Q: The target is a DUF2247 family protein from Actinopolyspora: MKEFQVLRSLGLASWAALRYGLEENWVSFEDVSTYAADVLAEEREDADDRAVRLAVYDFEGKEESLDLCSQLEKMKNENECPGKILKKWILAKLIAIDRNWGDPEEKASELDVNYAMLGYQEEMLLDHQERVNFHSSCNTYGTGHYNEVILSVDMASPLDEARRLINELSEELSVRRDC

The starting antibody Fv, with each chain numbered sequentially and its residues prefixed H: or L:, is: VH: QVQLVQSGAEVKKPGSSVKVSCKASGGFILIYDISWVRQAPGQGLEWMGWIDPLDGKTNYAQKFQGRVIITADESSNTAYMELNSLKSEDTAVYYCAKISPYYVSSSSYDEVNWIDIWGQGTMVTVSS VL: DIVLTQTPLSLPVSLGDQASISCRSSQSLLLSGGISSLHWYLQKPGQSPKLLIYKASTRFSGVPDRFSGSGSGTDFTLKISRVEAEDLGVYFCSQSLEGPPHTFGAGTKLELK

A: Every structure and outcome here is a model's prediction, with no measurement behind it.

Q: H:Phe28 in CDR-H1 rests against the target's Leu10, Leu12, Ser170, Leu173 and Ser174. How does H:F28N bind compared with the starting reference?

A: It is predicted to bind far more weakly, with no reliable pose. A small polar amide is probably a poor partner for this leucine-rich patch. H:Phe28 stays.

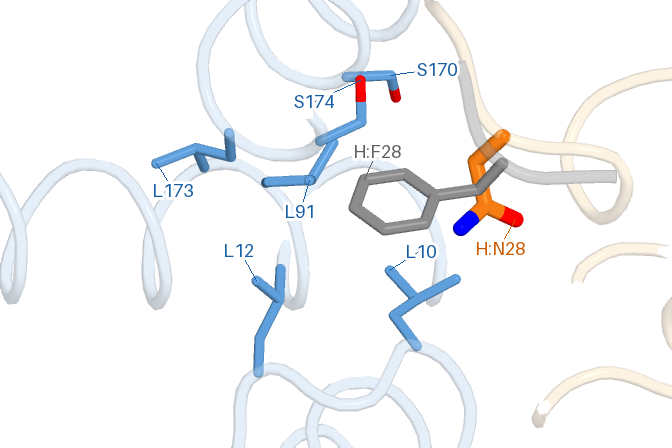
H:F28N overlaid on the earlier pose near target Leu10, Leu12 and Leu173, with the old side chain gray, the new orange and target residues blue. In every panel, a dashed line is a polar contact in that particular model; the description keeps to bonds found in a majority of the models.

Q: H:Ser106 in CDR-H3 makes a backbone-to-backbone hydrogen bond with target Ala156 and touches Ser157. Is H:S106K worth synthesizing for tighter binding?

A: Probably not; predicted binding is about the same, so the reference stands. The lysine only grazes Met155 and Ala156, which suggests that the hydrogen bond contributes little.

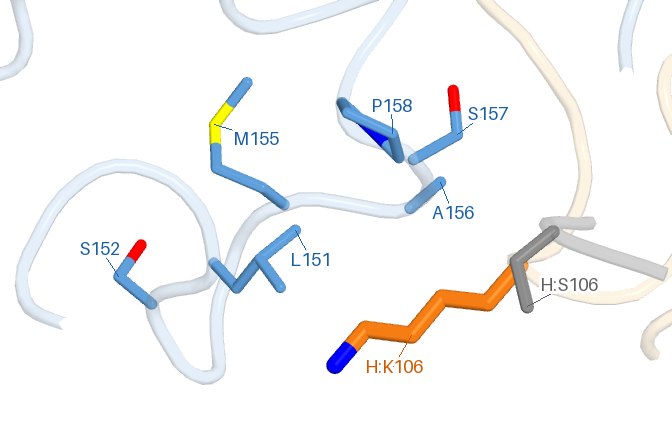
H:S106K beside target Met155, Ala156 and Ser157.

Q: In CDR-H3, H:Tyr103 hydrogen-bonds to target Lys107, Arg163 and, through its backbone, Asp160. It also touches Leu159. H:Tyr109 lies against Pro104 and Leu159, and H:Glu111 forms a salt bridge with Arg163. Does H:Y103V+H:Y109F+H:E111Q weaken binding?

A: Yes, greatly in the prediction, and it is dropped. No dependable pose emerges. Losing both a hydrogen bond and a charge partner for Arg163 could be responsible, but the three changes cannot be separated.

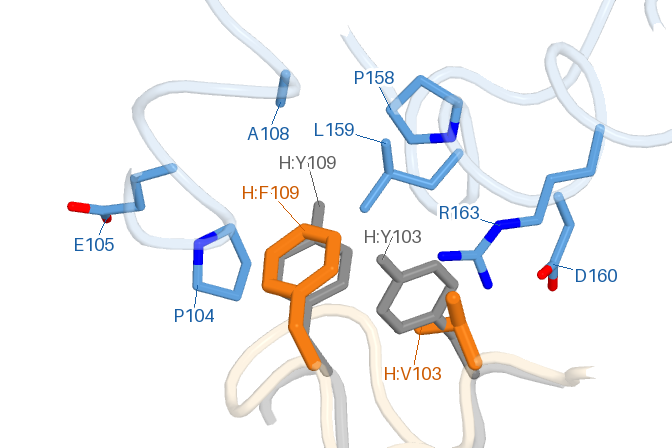
H:Y103V and H:Y109F near target Pro104, Leu159 and Arg163.

Q: The backbone of H:Gly27 in CDR-H1 hydrogen-bonds to target Ser174. Does H:G27N+H:Y103L+H:Y109R, which also replaces those two tyrosines, lose affinity?

A: Yes, the computed loss is large, and the reference holds. The binder cannot be placed with confidence. Arginine may be unwelcome near the target's Lys107, and leucine lacks tyrosine's hydroxyl, though no single change can be blamed.

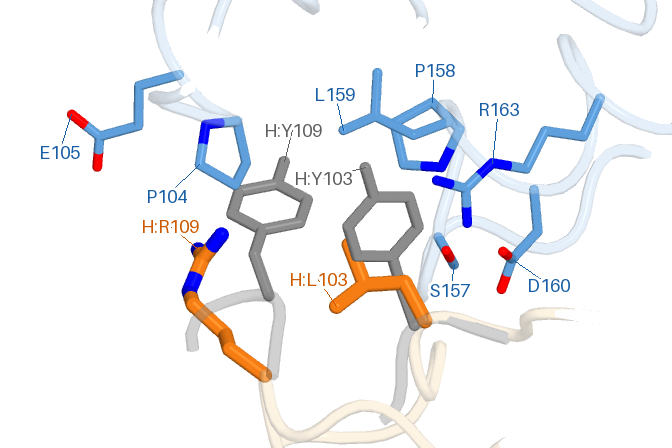
H:Y103L and H:Y109R overlaid on the earlier pose near target Pro104, Asp160 and Arg163.

Q: H:Gly26 brushes target Glu171 and Ser174, just ahead of H:Gly27 and H:Phe28. Can H:G26V+H:G27D+H:F28H out-bind the reference?

A: No, it is predicted to fall far short and is set aside. Without a trustworthy pose, the cause is uncertain. Replacing two glycines may restrict the loop, while aspartate and histidine bring polarity close to the leucine patch.

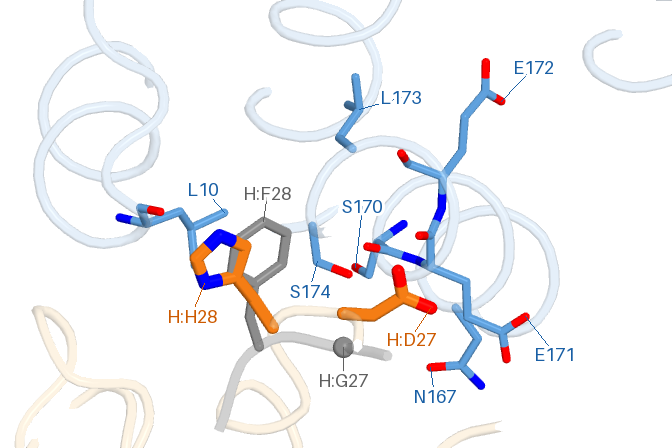
H:F28H and H:G27D overlaid on the earlier pose near target Leu10, Glu171 and Ser174.

Q: How does H:Y109L compare, replacing only the tyrosine against target Pro104 and Leu159?

A: It is predicted to bind more tightly and becomes the reference. Leucine sits against Pro104 and Lys107. Elsewhere, H:Asp55 gains a salt bridge with Arg99 and H:Tyr103 a hydrogen bond to Asp98, while H:Ser106 loses its bond to Ala156. The smaller nonpolar side chain may suit the proline ring and lysine's carbon chain, letting the binder settle differently.

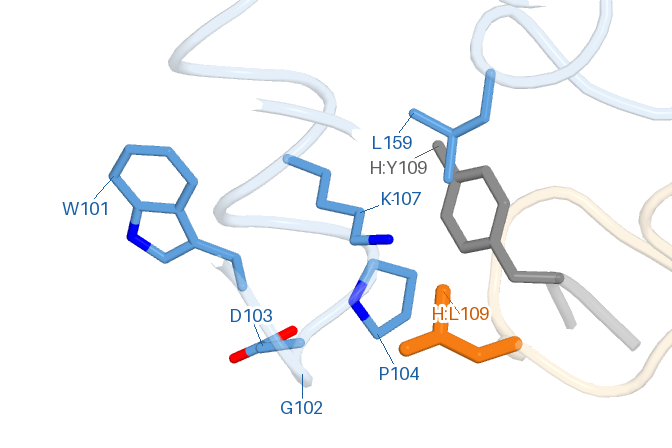
H:Y109L near target Pro104, Lys107 and Leu159, with the old binder overlaid on the new pose.

Q: Now H:Phe28 covers the leucine patch, H:Tyr103 bonds to target Asp98 and Arg163, and H:Leu109 meets Pro104 and Lys107. Is H:F28L+H:Y103W+H:L109H worth making?

A: Probably not; modelled binding is roughly level, and it is not adopted. H:Leu28 touches Ser170 and Ser174, with a backbone bond to Ser170. H:Trp103 keeps the backbone bond to Asp160 and spreads across Pro104, Lys107, Leu159, Asp160 and Arg163, while H:His109 meets Asp103 and Pro104. Tryptophan's broader packing may offset the lost side-chain hydrogen bonds.

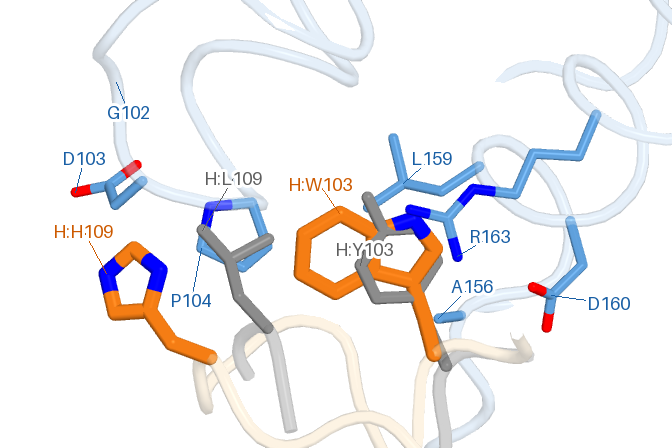
H:Y103W and H:L109H near target Asp103, Pro104, Leu159 and Arg163.

Q: H:Ile31 in CDR-H1 lightly touches target Leu10, Ile95, Arg99, Ile166, Asn167 and Ser170. Does H:I31V make a weaker binder?

A: Yes, it is predicted to be weaker, so the reference is unchanged. Valine contacts Ser170 and makes a backbone hydrogen bond to Arg99, but the salt bridge from H:Asp55 to Arg99 disappears. That loss may outweigh the gains.

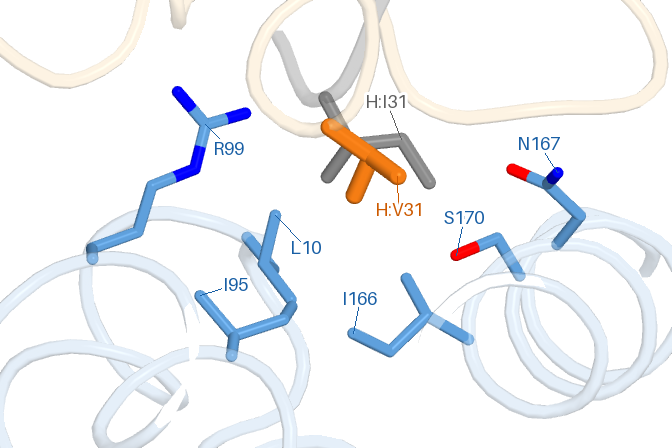
H:I31V among target Leu10, Ile95, Arg99 and Ser170.

Q: Does H:F28I, replacing the ring against target Leu10, Leu12 and Leu173, lose affinity?

A: Yes, a large loss is predicted, with no credible pose, and the change is not kept. Being hydrophobic is apparently not enough. Isoleucine branches close to the backbone and may fit poorly in this version of the loop.

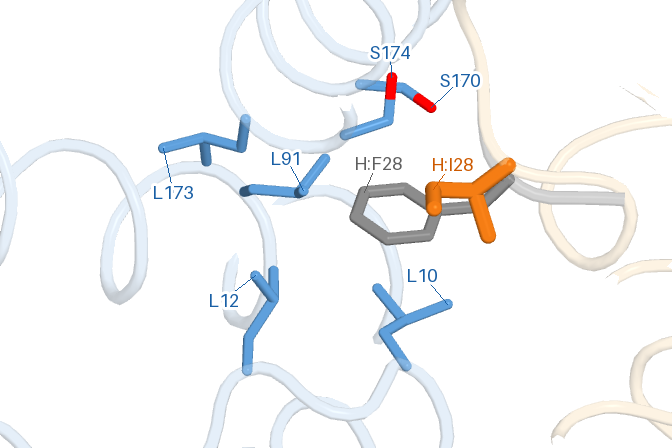
H:F28I overlaid on the earlier pose near target Leu10, Leu12 and Leu173.

Q: H:Leu54 in CDR-H2 leans on target Met1 and Arg99. In CDR-H3, H:Ser105 skims Ala156 and H:Ser108 skims Pro104. Can H:L54G+H:S105A+H:S108K beat the reference?

A: No, its computed binding falls far short, and it is discarded. The pose is unresolved. Glycine removes the leucine's packing surface, and lysine adds positive charge near the target's Lys107, but their shares are unknown.

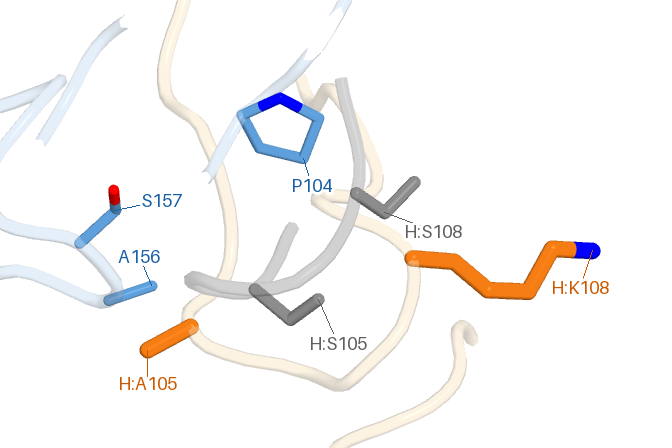
H:S105A and H:S108K overlaid on the earlier pose near target Pro104, Ala156 and Ser157.

Q: H:Asp55 in CDR-H2 pairs with target Arg99. How does H:D55W bind by comparison?

A: More weakly, the model predicts, so aspartate stays. Tryptophan lies against Met1 and Arg99, and H:Ile31 gains a backbone bond to Arg99. These contacts seem not to make up for the salt bridge.

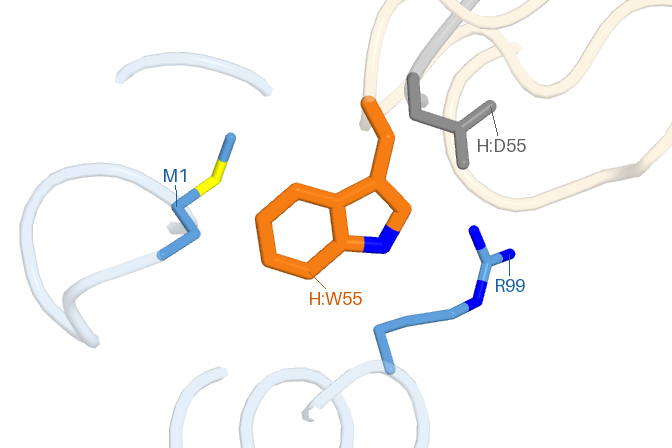
H:D55W beside target Met1 and Arg99.

Q: H:Leu30 in CDR-H1 contacts target Ser9 and Leu10, while H:Ile31 and H:Ser105 make only glancing contacts. Is H:L30G+H:I31T+H:S105D worth synthesizing?

A: No, it is expected to bind far worse, and the reference remains. No convincing pose is found. Stripping nonpolar surface from beside Leu10 is a plausible cause, although the added charge could also matter.

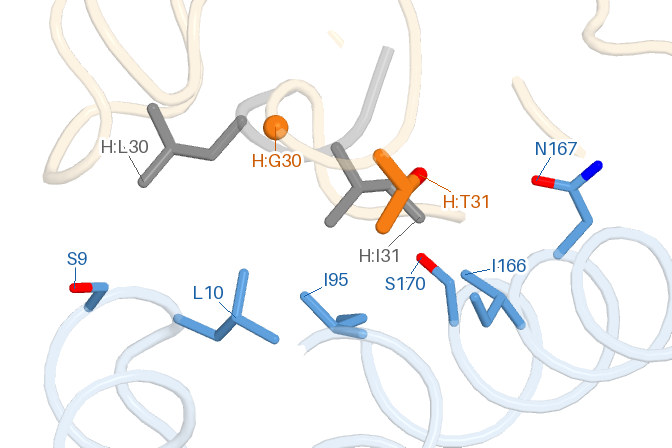
H:I31T and H:L30G overlaid on the earlier pose near target Ser9, Leu10 and Ile95.

Q: H:Phe28 still covers the leucine patch, H:Ile31 sits loosely nearby, and H:Ser107 in CDR-H3 just reaches target Pro104. Does H:F28I+H:I31V+H:S107D weaken the binder?

A: No, it is predicted to be stronger, and all three changes enter the reference. H:Ile28 touches Leu12, Ser170 and Ser174, with a backbone bond to Ser170. H:Val31 meets Leu10 and Ser170, while H:Asp107 only grazes Pro104. H:Tyr32 gains a hydrogen bond to Ser170, framework H:Glu74 reaches Leu10 and Gly11, and H:Leu30 loosens from Ser9.

H:F28I and H:I31V each hurt alone, so context matters. Together they may let CDR-H1 reseat, but a contribution from H:S107D cannot be excluded.

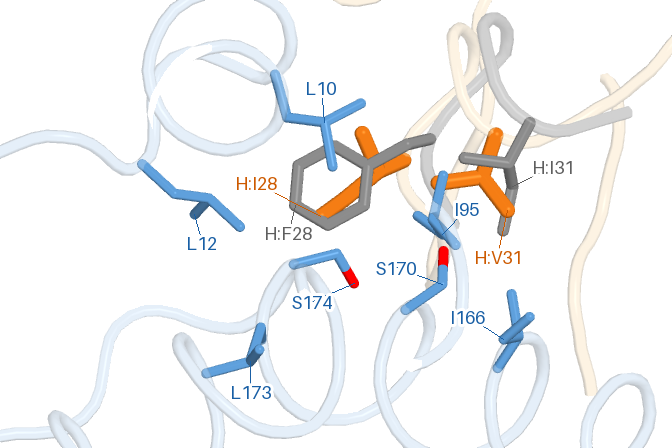
H:F28I and H:I31V near target Leu10, Leu12, Ser170 and Ser174.

Q: H:Leu30 now only brushes target Ser9 and Leu10. Does H:L30I cost affinity?

A: Yes, a great deal in the prediction, so leucine stays. There is no reliable pose, and such light contacts do not explain the loss. Branching nearer the backbone might disturb the loop.

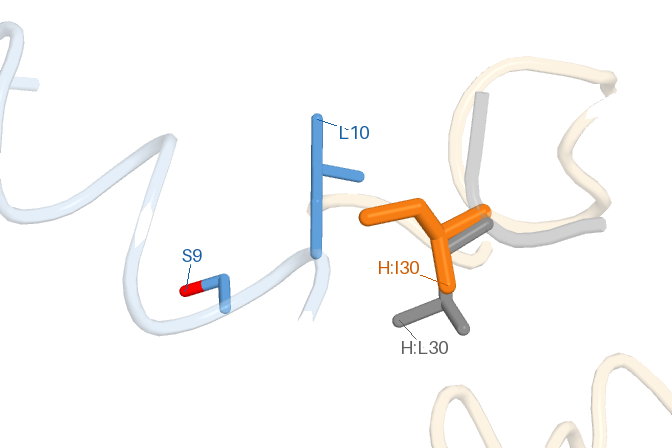
H:L30I overlaid on the earlier pose beside target Ser9 and Leu10.

Q: H:Tyr102 in CDR-H3 rests on target Asp160. Can H:Y102Q out-bind the reference?

A: Yes, it is predicted to, and it becomes the reference. Glutamine hydrogen-bonds to the backbone of Asp154, while H:Tyr103 adds contact with Ser157 and H:Leu109 with Gly102. A flexible amide probably suits this polar target loop better than a ring does.

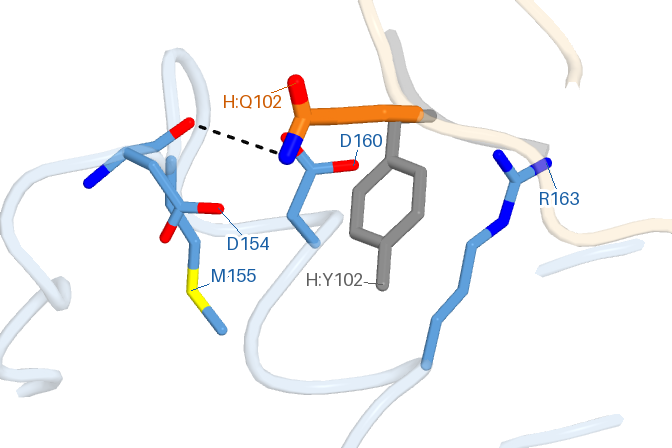
H:Y102Q near target Asp154, Met155, Asp160 and Arg163.

Q: Which design is best overall?

A: H:F28I+H:I31V+H:Y102Q+H:S107D+H:Y109L, which is predicted to bind far better than the start and has a confidently modelled interface: VH: QVQLVQSGAEVKKPGSSVKVSCKASGGIILVYDISWVRQAPGQGLEWMGWIDPLDGKTNYAQKFQGRVIITADESSNTAYMELNSLKSEDTAVYYCAKISPQYVSSDSLDEVNWIDIWGQGTMVTVSS VL: DIVLTQTPLSLPVSLGDQASISCRSSQSLLLSGGISSLHWYLQKPGQSPKLLIYKASTRFSGVPDRFSGSGSGTDFTLKISRVEAEDLGVYFCSQSLEGPPHTFGAGTKLELK

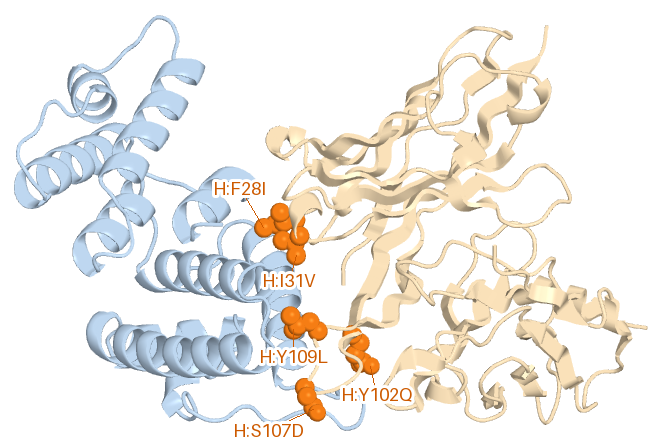
The final complex, with the target pale blue, the binder pale orange and side chains that differ from the start as orange spheres.

Q: What does this target want from a binder?

A: The predictions favor three heavy-chain contact areas, with the light chain adding a hydrogen bond from L:Tyr54 to target Asp154. Around Leu10, Leu12 and Ser170, they favor nonpolar side chains that fit as a set: H:Ile28, H:Leu30 and H:Val31. At Arg99, they favor the acids H:Asp52 and H:Asp55, with H:Leu54 packed alongside.

In CDR-H3, they favor an amide at H:102 to reach the Asp154 backbone, a large aromatic at H:103 over Leu159 and Arg163, and leucine at H:109 against Pro104. H:Glu111 retains its salt bridge with Arg163.

They disfavor a small polar residue at H:28, trading the H:Asp55 charge for bulk, and combinations that strip away packing side chains. Even conservative single changes in CDR-H1 can be costly, so its positions are best judged together.